# Designing a minibinder against a CHY-type domain-containing protein

Let us begin with a methionine. It sat in a helix of our target, the CHY-type domain-containing protein from Gulosibacter sp. 10, and formed a nonpolar patch with a nearby leucine and alanine. Across that patch lay a 63-residue minibinder. Every structure and binding change here was predicted by a computational model, not observed.

The target: MGAMNERARRPPRVLGPTIDDETRCVHYHGPTDVIAIKFKCCDEYYPCHRCHEEAAGHPARQWPEREALEPAVLCGRCRRELPVLEYMAVSACPGCGARFNERCSLHYPLYFAFGPETIGGEGSGKINE

The starting binder: SLKMQIKFLKYIMRRLMKREYKEIKKLKKSNPKEYKKKLKELKYIERLFKKKIKRLEKELKNQ

The predicted pose of the binder on its target:
Amino acid sequence: MGAMNERARRPPRVLGPTIDDETRCVHYHGPTDVIAIKFKCCDEYYPCHRCHEEAAGHPARQWPEREALEPAVLCGRCRRELPVLEYMAVSACPGCGARFNERCSLHYPLYFAFGPETIGGEGSGKINE
Amino acid sequence: SLKMQIKFLKYIMRRLMKREYKEIKKLKKSNPKEYKKKLKELKYIERLFKKKIKRLEKELKNQ
């Protein structure tokens, strides 16, 4: 009966409407859209804020600045988790070289409560126009 | 905008890296193994920030 236990080291699951095995989703599926974000509110990975908004059934909560070393970004190609702070500092996965979408930095305020602009007003949290 | 990205990254490097160094320093006595591990990680990340900011500043110059 000696079946091997292989539960250790399982990659985390990614929820929401993914369209491939590299965590691309119905909202963002270009060559560099290969990350998922762990949401503070539920500790589940989703490919983007809209995936969470549509599928999670609860509002998103941002990660606070003091948790910037928490592993909350997943590379969809190699399934390595990255601390938020490291993710912000790279343009490609340090584990496998998969290029990340650098325009995602425009969406950081949706996931991370970092910076002086977090004054609770609109405009300061806006990413585009 | 590229200017805003650079400003944000400089803020992150100056404030959050400093805060994280301060926080892990509390481990130095109680858990020196974990302190050394986190210190290595922070130094690595700081180098990555400096490299990214330098690249973006060059790109801004070329606009």
């Amino acid at each position: 009966m000696g079946a091997m236990n292989e539960r250790a080291r399982r990659p985390p699951r990614v929820l929401g409407p993914t369209i491939d095995d590299e965590t691309r989703c119905v909202h963002y599926h270009g060559p560099t859209d290969v990350i998922a974000i762990k949401f503070k509110c539920c500790d589940e990975y989703y490919p983007c804020h809209r995936c969470h908004e549509e599928a999670a059934g609860h509002p998103a909560r941002q990660w606070p600045e003091r948790e910037a070393l928490e592993p909350a970004v997943l590379c969809g190609r190699c399934r390595r988790e990255l601390p938020v702070l490291e993710y912000m500092a790279v343009s490609a996965c340090p584990g496998c070289g998969a290029r990340f979408n650098e325009r995602c930095s425009l969406h950081y305020p949706l996931y991370f409560a970092f910076g002086p602009e977090t004054i609770g007003g609109e405009g300061s949290g806006k990413i585009n126009e | 905008s590229l200017k805003m990205q650079i400003k944000f990254l400089k803020y992150i490097m100056r404030r959050l890296m400093k805060r994280e160094y301060k926080e892990i320093k509390k481990l130095k006595k109680s858990n020196p193994k974990e302190y050394k591990k986190k210190l290595k990680e922070l130094k690595y990340i700081e180098r990555l920030f400096k490299k990214k900011i330098k690249r973006l500043e060059k790109e801004l110059k070329n606009q």

That methionine was M88, and its neighbours were L85 and A89. The binder's first helix set F8 against target M88 and Y108, and I12 against target F114. Its second helix laid F49 across the patch, while K52 hydrogen-bonded to the target backbone and R55 paired with target E102. Each step changed the incumbent, the best design so far, and was judged against it.

1. When the binder underwent R19A+L42P+Y44N, its complex was predicted to form far less readily. Binder L42 and Y44 had rested on target L69 and E86, while R19 only grazed target R66. The variant could not be placed reliably. Proline may have disrupted the second helix, but its effect was not isolated.

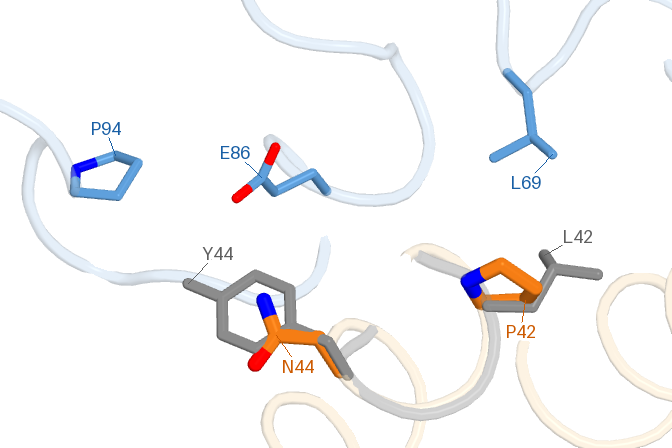
Y44N and L42P are shown near target L69, E86 and P94, with old side chains gray, new ones orange and target residues blue. Throughout, dashed lines are the polar contacts of just the one model drawn; the discussion ignores those that don't recur across predictions.

2. Through L16T+R19K+K25Q the binder was modified, and its predicted affinity rose. Binder L16 had leaned on target E65, L85 and F114; the smaller threonine hydrogen-bonded to E65, and K19 added a salt bridge to the same carboxylate. Position 25 made no lasting contact either way, and binder E20 slipped off target L69. Giving an acidic side chain two polar partners probably helped. This became the incumbent.

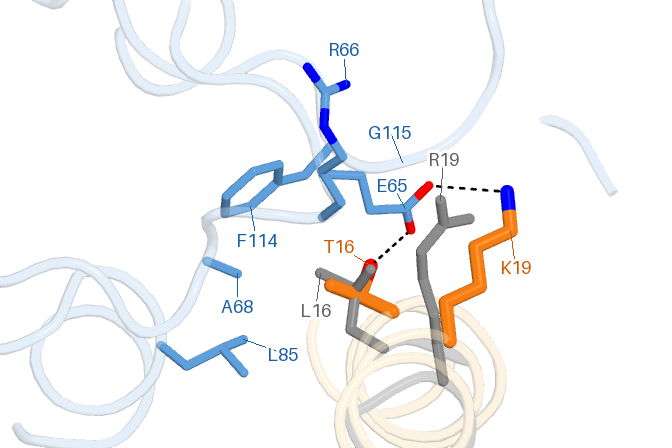
L16T and R19K are shown with target E65, R66, L85 and F114.

3. As a result of K7R+L48Q, predicted affinity was neither gained nor lost. Binder R7 merely brushed target I119. Q48 reached target V90 as well as the A89 that leucine had touched, while binder K52 came off A89. The incumbent stayed.

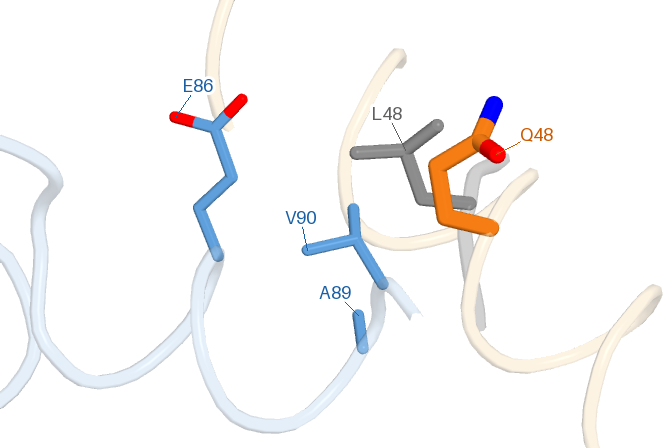
L48Q is shown with target E86, A89 and V90.

4. In silico, the L42E+K52L variant's affinity declined steeply relative to the incumbent, and no dependable binding arrangement emerged. Binder K52 had donated hydrogen bonds to the backbone of target M88 and V90, which a leucine side chain cannot do. Glutamate also put a charge where L42 had met nonpolar target L69. Either could have been costly.

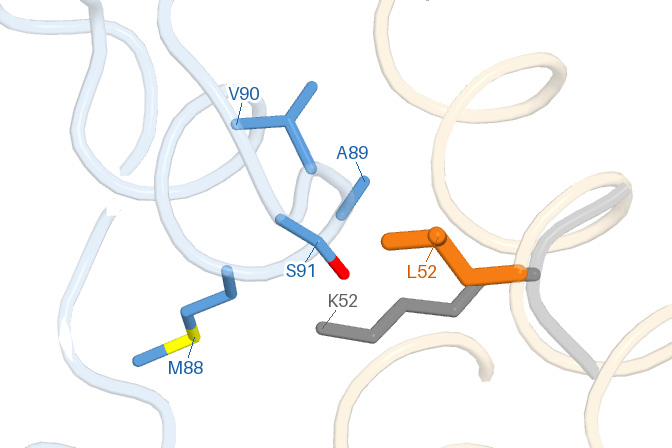
K52L, overlaid on the earlier design's pose, is shown with target M88, A89, V90 and S91.

5. The binder with Q5L+F49W was a far weaker predicted hit. Tryptophan still covered target L85, M88 and A89, and even hydrogen-bonded to the L85 backbone, but binder K52 lost its bond to target V90. Position 5 gave up only a faint touch on target E102. Perhaps the larger ring disturbed the fit; new contacts from binder R15 and T16 did not compensate.

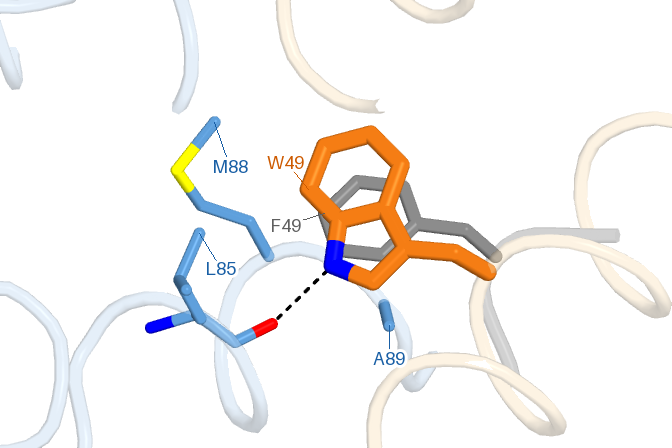
F49W is shown with target L85, M88 and A89.

6. With F8Y+E41A, the complex was expected to form about as readily as before. Tyrosine kept the ring against target M88 and Y108, reached G115 and P116, and hydrogen-bonded to the F114 backbone. Binder position 41 let go of target L69, which binder K38 picked up. The added contacts brought no net benefit, and neither substitution was kept.

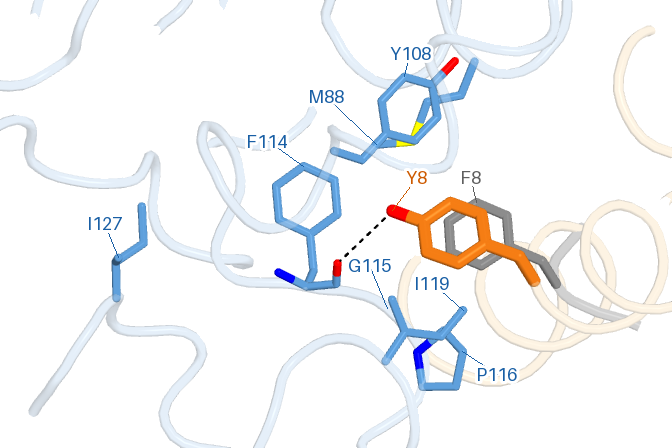
F8Y is shown with target M88, Y108, F114, G115 and P116.

7. The binder was modified through F49R+R55I, and its predicted affinity fell sharply. No trustworthy complex was available to inspect. Arginine would have brought a charge into the nonpolar patch, while isoleucine could replace neither R55's hydrogen bond to target S91 nor its salt bridge to E102.

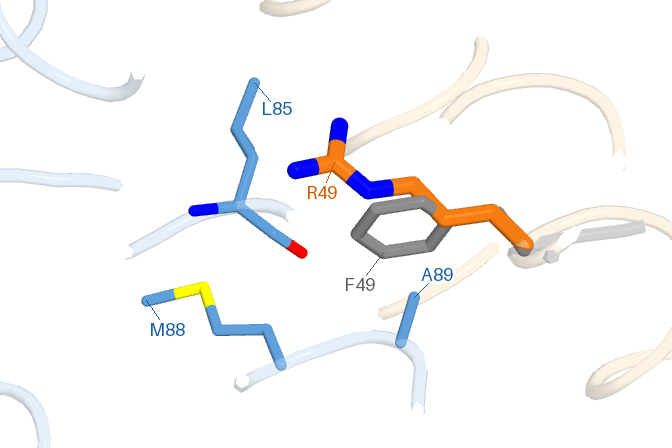
F49R, overlaid on the earlier design's pose, is shown with target L85, M88 and A89.

8. As a result of Q5H+E41M, predicted affinity was gained. Binder Q5 had hardly reached target E102, whereas histidine settled against target S105. At position 41, a glutamate beside target L69 became a methionine against target P83, plausibly a better match of nonpolar surfaces. The credit could not be divided, and both entered the incumbent.

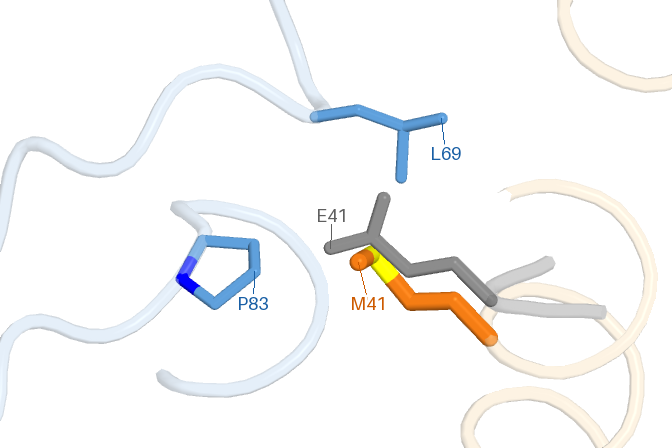
E41M is shown with target L69 and P83.

9. In silico, the E20Q+L48N variant's affinity improved over the incumbent. Binder E20 had only skimmed the loop carrying target E65 and E67. Neutral glutamine, possibly spared their repulsion, hydrogen-bonded to the E65 backbone and lay against L69. Binder N48 touched target V90 as well as A89. Elsewhere, binder H5 gained a hydrogen bond to target S105, and binder Y44 lost one to target E86. Both substitutions were carried forward.

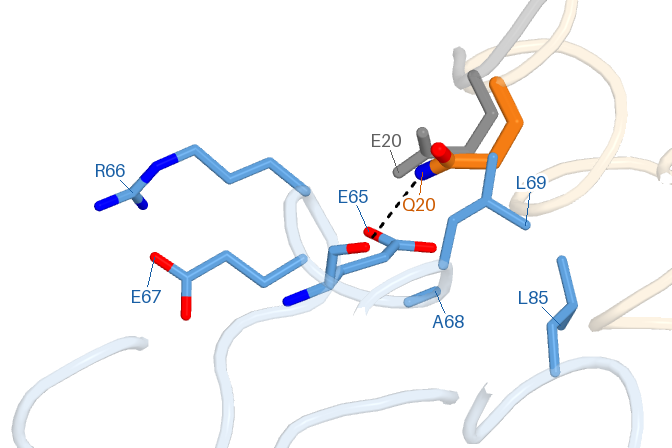
E20Q is shown with target E65 through L69, and L85.

10. The binder with Y11M+N48A was a comparable predicted hit. Methionine gave up the tyrosine's contacts with target G115 and P116, and alanine kept target A89 but not V90. Those contacts apparently mattered little. The incumbent remained.

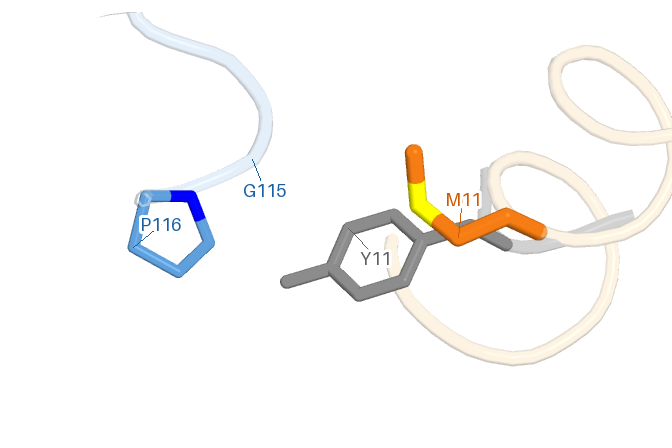
Y11M is shown with target G115 and P116.

11. After L9E+F49P, the complex was predicted to form far less readily. Proline retained only A89 of the target patch, and binder F8 also came away from target M88. Binder E9 found a hydrogen bond to target S105, but losing the ring and straining the helix probably outweighed it.

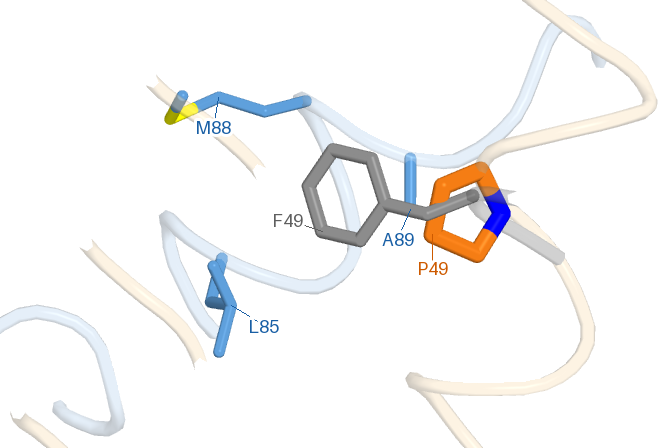
F49P is shown with target L85, M88 and A89.

12. With F49H+R55M, the binder's modelled affinity fell. Histidine kept target M88 and A89 but traded close contact with L85 for a hydrogen bond to its backbone. Methionine abandoned target S91 and E102, although binder K52 took up the salt bridge. The more polar ring, the missing arginine or both may have been responsible.

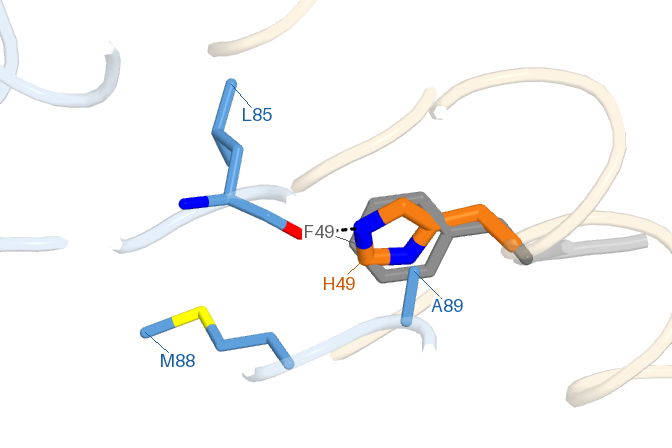
F49H is shown with target L85, M88 and A89.

13. From K19R+Q20Y came neither gain nor loss in predicted affinity. Arginine preserved the salt bridge to target E65, and tyrosine extended the backbone hydrogen bonding along the target from E65 to A68. Meanwhile, binder T16 left target L85, and binder M41 moved from target P83 to L69. The contacts did not explain why so rich a network earned nothing. The incumbent stood.

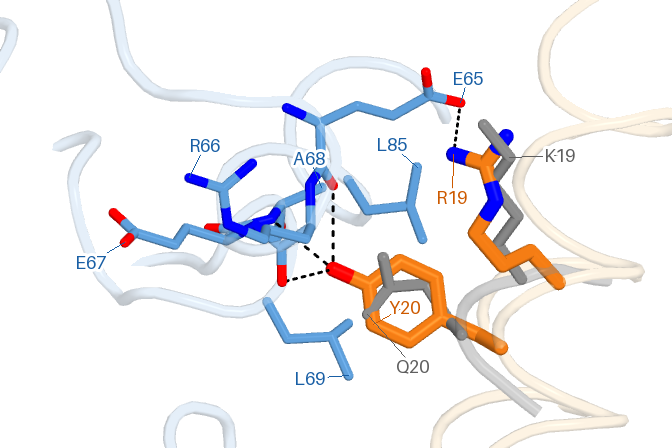
Q20Y and K19R are shown with target E65 through L69, and L85.

14. The L9R+I45V variant's computed affinity declined relative to the incumbent. Valine still met target L85 and E86, and position 9 still only grazed target M88, though binder N48 lost target V90. The contacts said little here; a looser fit from valine or a charge near M88 might have been the cause.

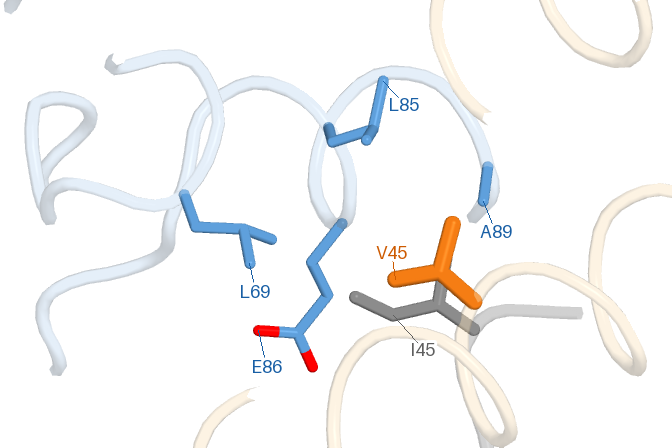
I45V is shown with target L69, L85, E86 and A89.

15. The binder with Y11M+L56N was predicted to be on par with the incumbent. This time methionine kept the contacts with target G115 and P116, and position 56 lost only a glancing touch on target E102. Position 11 again seemed tolerant, but neither substitution was adopted.

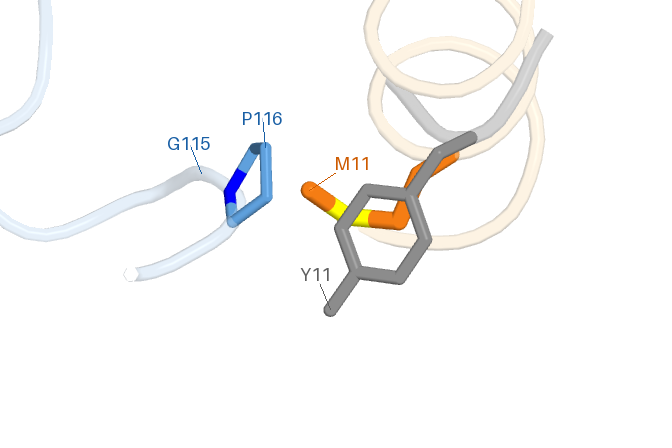
Y11M is shown beside target G115 and P116.

16. When the binder underwent K19N+K52F, its complex was expected to form far less readily. Asparagine lost the salt bridge to target E65. Phenylalanine lay against target A89 and E102 without lysine's backbone hydrogen bonds, and binder F8 lost target M88 and Y108. Removing both lysines appeared to unsettle the wider interface.

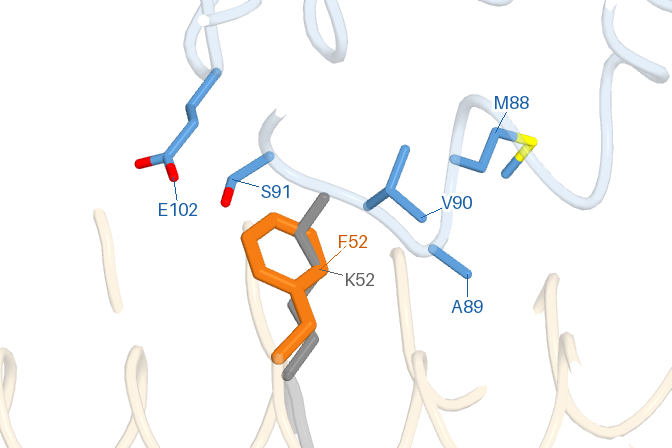
K52F is shown with target M88, A89, V90 and E102.

17. Through R15H+F49I+K52I the binder was modified, and its predicted affinity fell. Position 15 stayed marginal beside target E65. Both isoleucines touched only target A89, so the ring's coverage of L85 and M88 and the lysine's backbone bonds were gone, as were hydrogen bonds to target S91 and S105. These losses probably drove the decline, though the contacts left unclear why it was milder than in step 16.

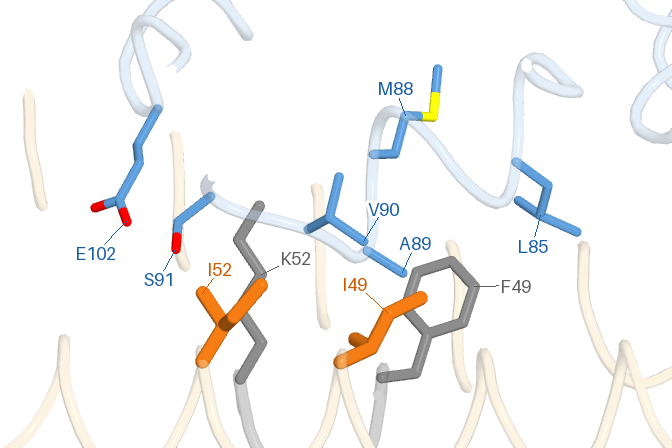
K52I and F49I are shown with target L85, M88, A89 and V90.

The best design was therefore the incumbent from step 9, carrying Q5H+L16T+R19K+E20Q+K25Q+E41M+L48N. It was predicted to bind far better than the start, with a confidently modelled interface.

Its sequence: SLKMHIKFLKYIMRRTMKKQYKEIQKLKKSNPKEYKKKLKMLKYIERNFKKKIKRLEKELKNQ

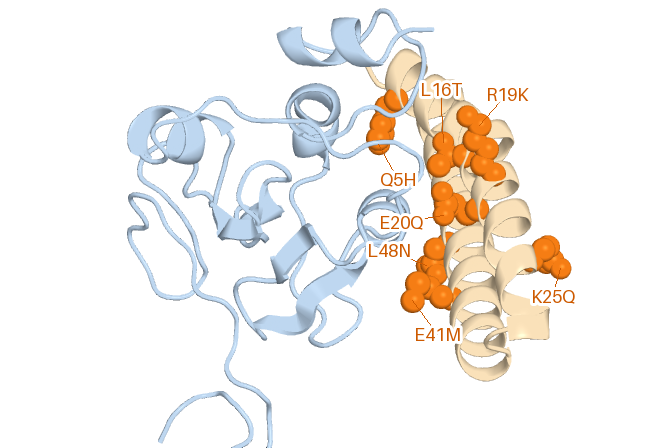
The whole final complex is shown with the target pale blue, the binder pale orange and side chains differing from the start as orange spheres.

So what did this target want? At the centre, the predictions favored binder F49 across target L85, M88 and A89, supported by I45 and an aromatic ring at position 8. Beside that core, they favored binder K52 bonding to the target backbone, and R55 reaching target S91 and E102.

The gains came around the edge. Facing the target's acidic E65 loop, the predictions favored a small hydrogen-bonding residue at binder position 16, a positive charge at 19 and a neutral hydrogen-bond donor at 20. They also favored binder H5 by target S105 and nonpolar M41 by target P83, while binder positions 11 and 48 accepted some variety.

Because substitutions always came in groups, these assignments remained inferences. Still, every variant that replaced binder F49, K52, R55 or L42 fared worse. The predictions argued against proline within the helices, charge against the nonpolar contacts, and hydrophobic replacements for K52 and R55.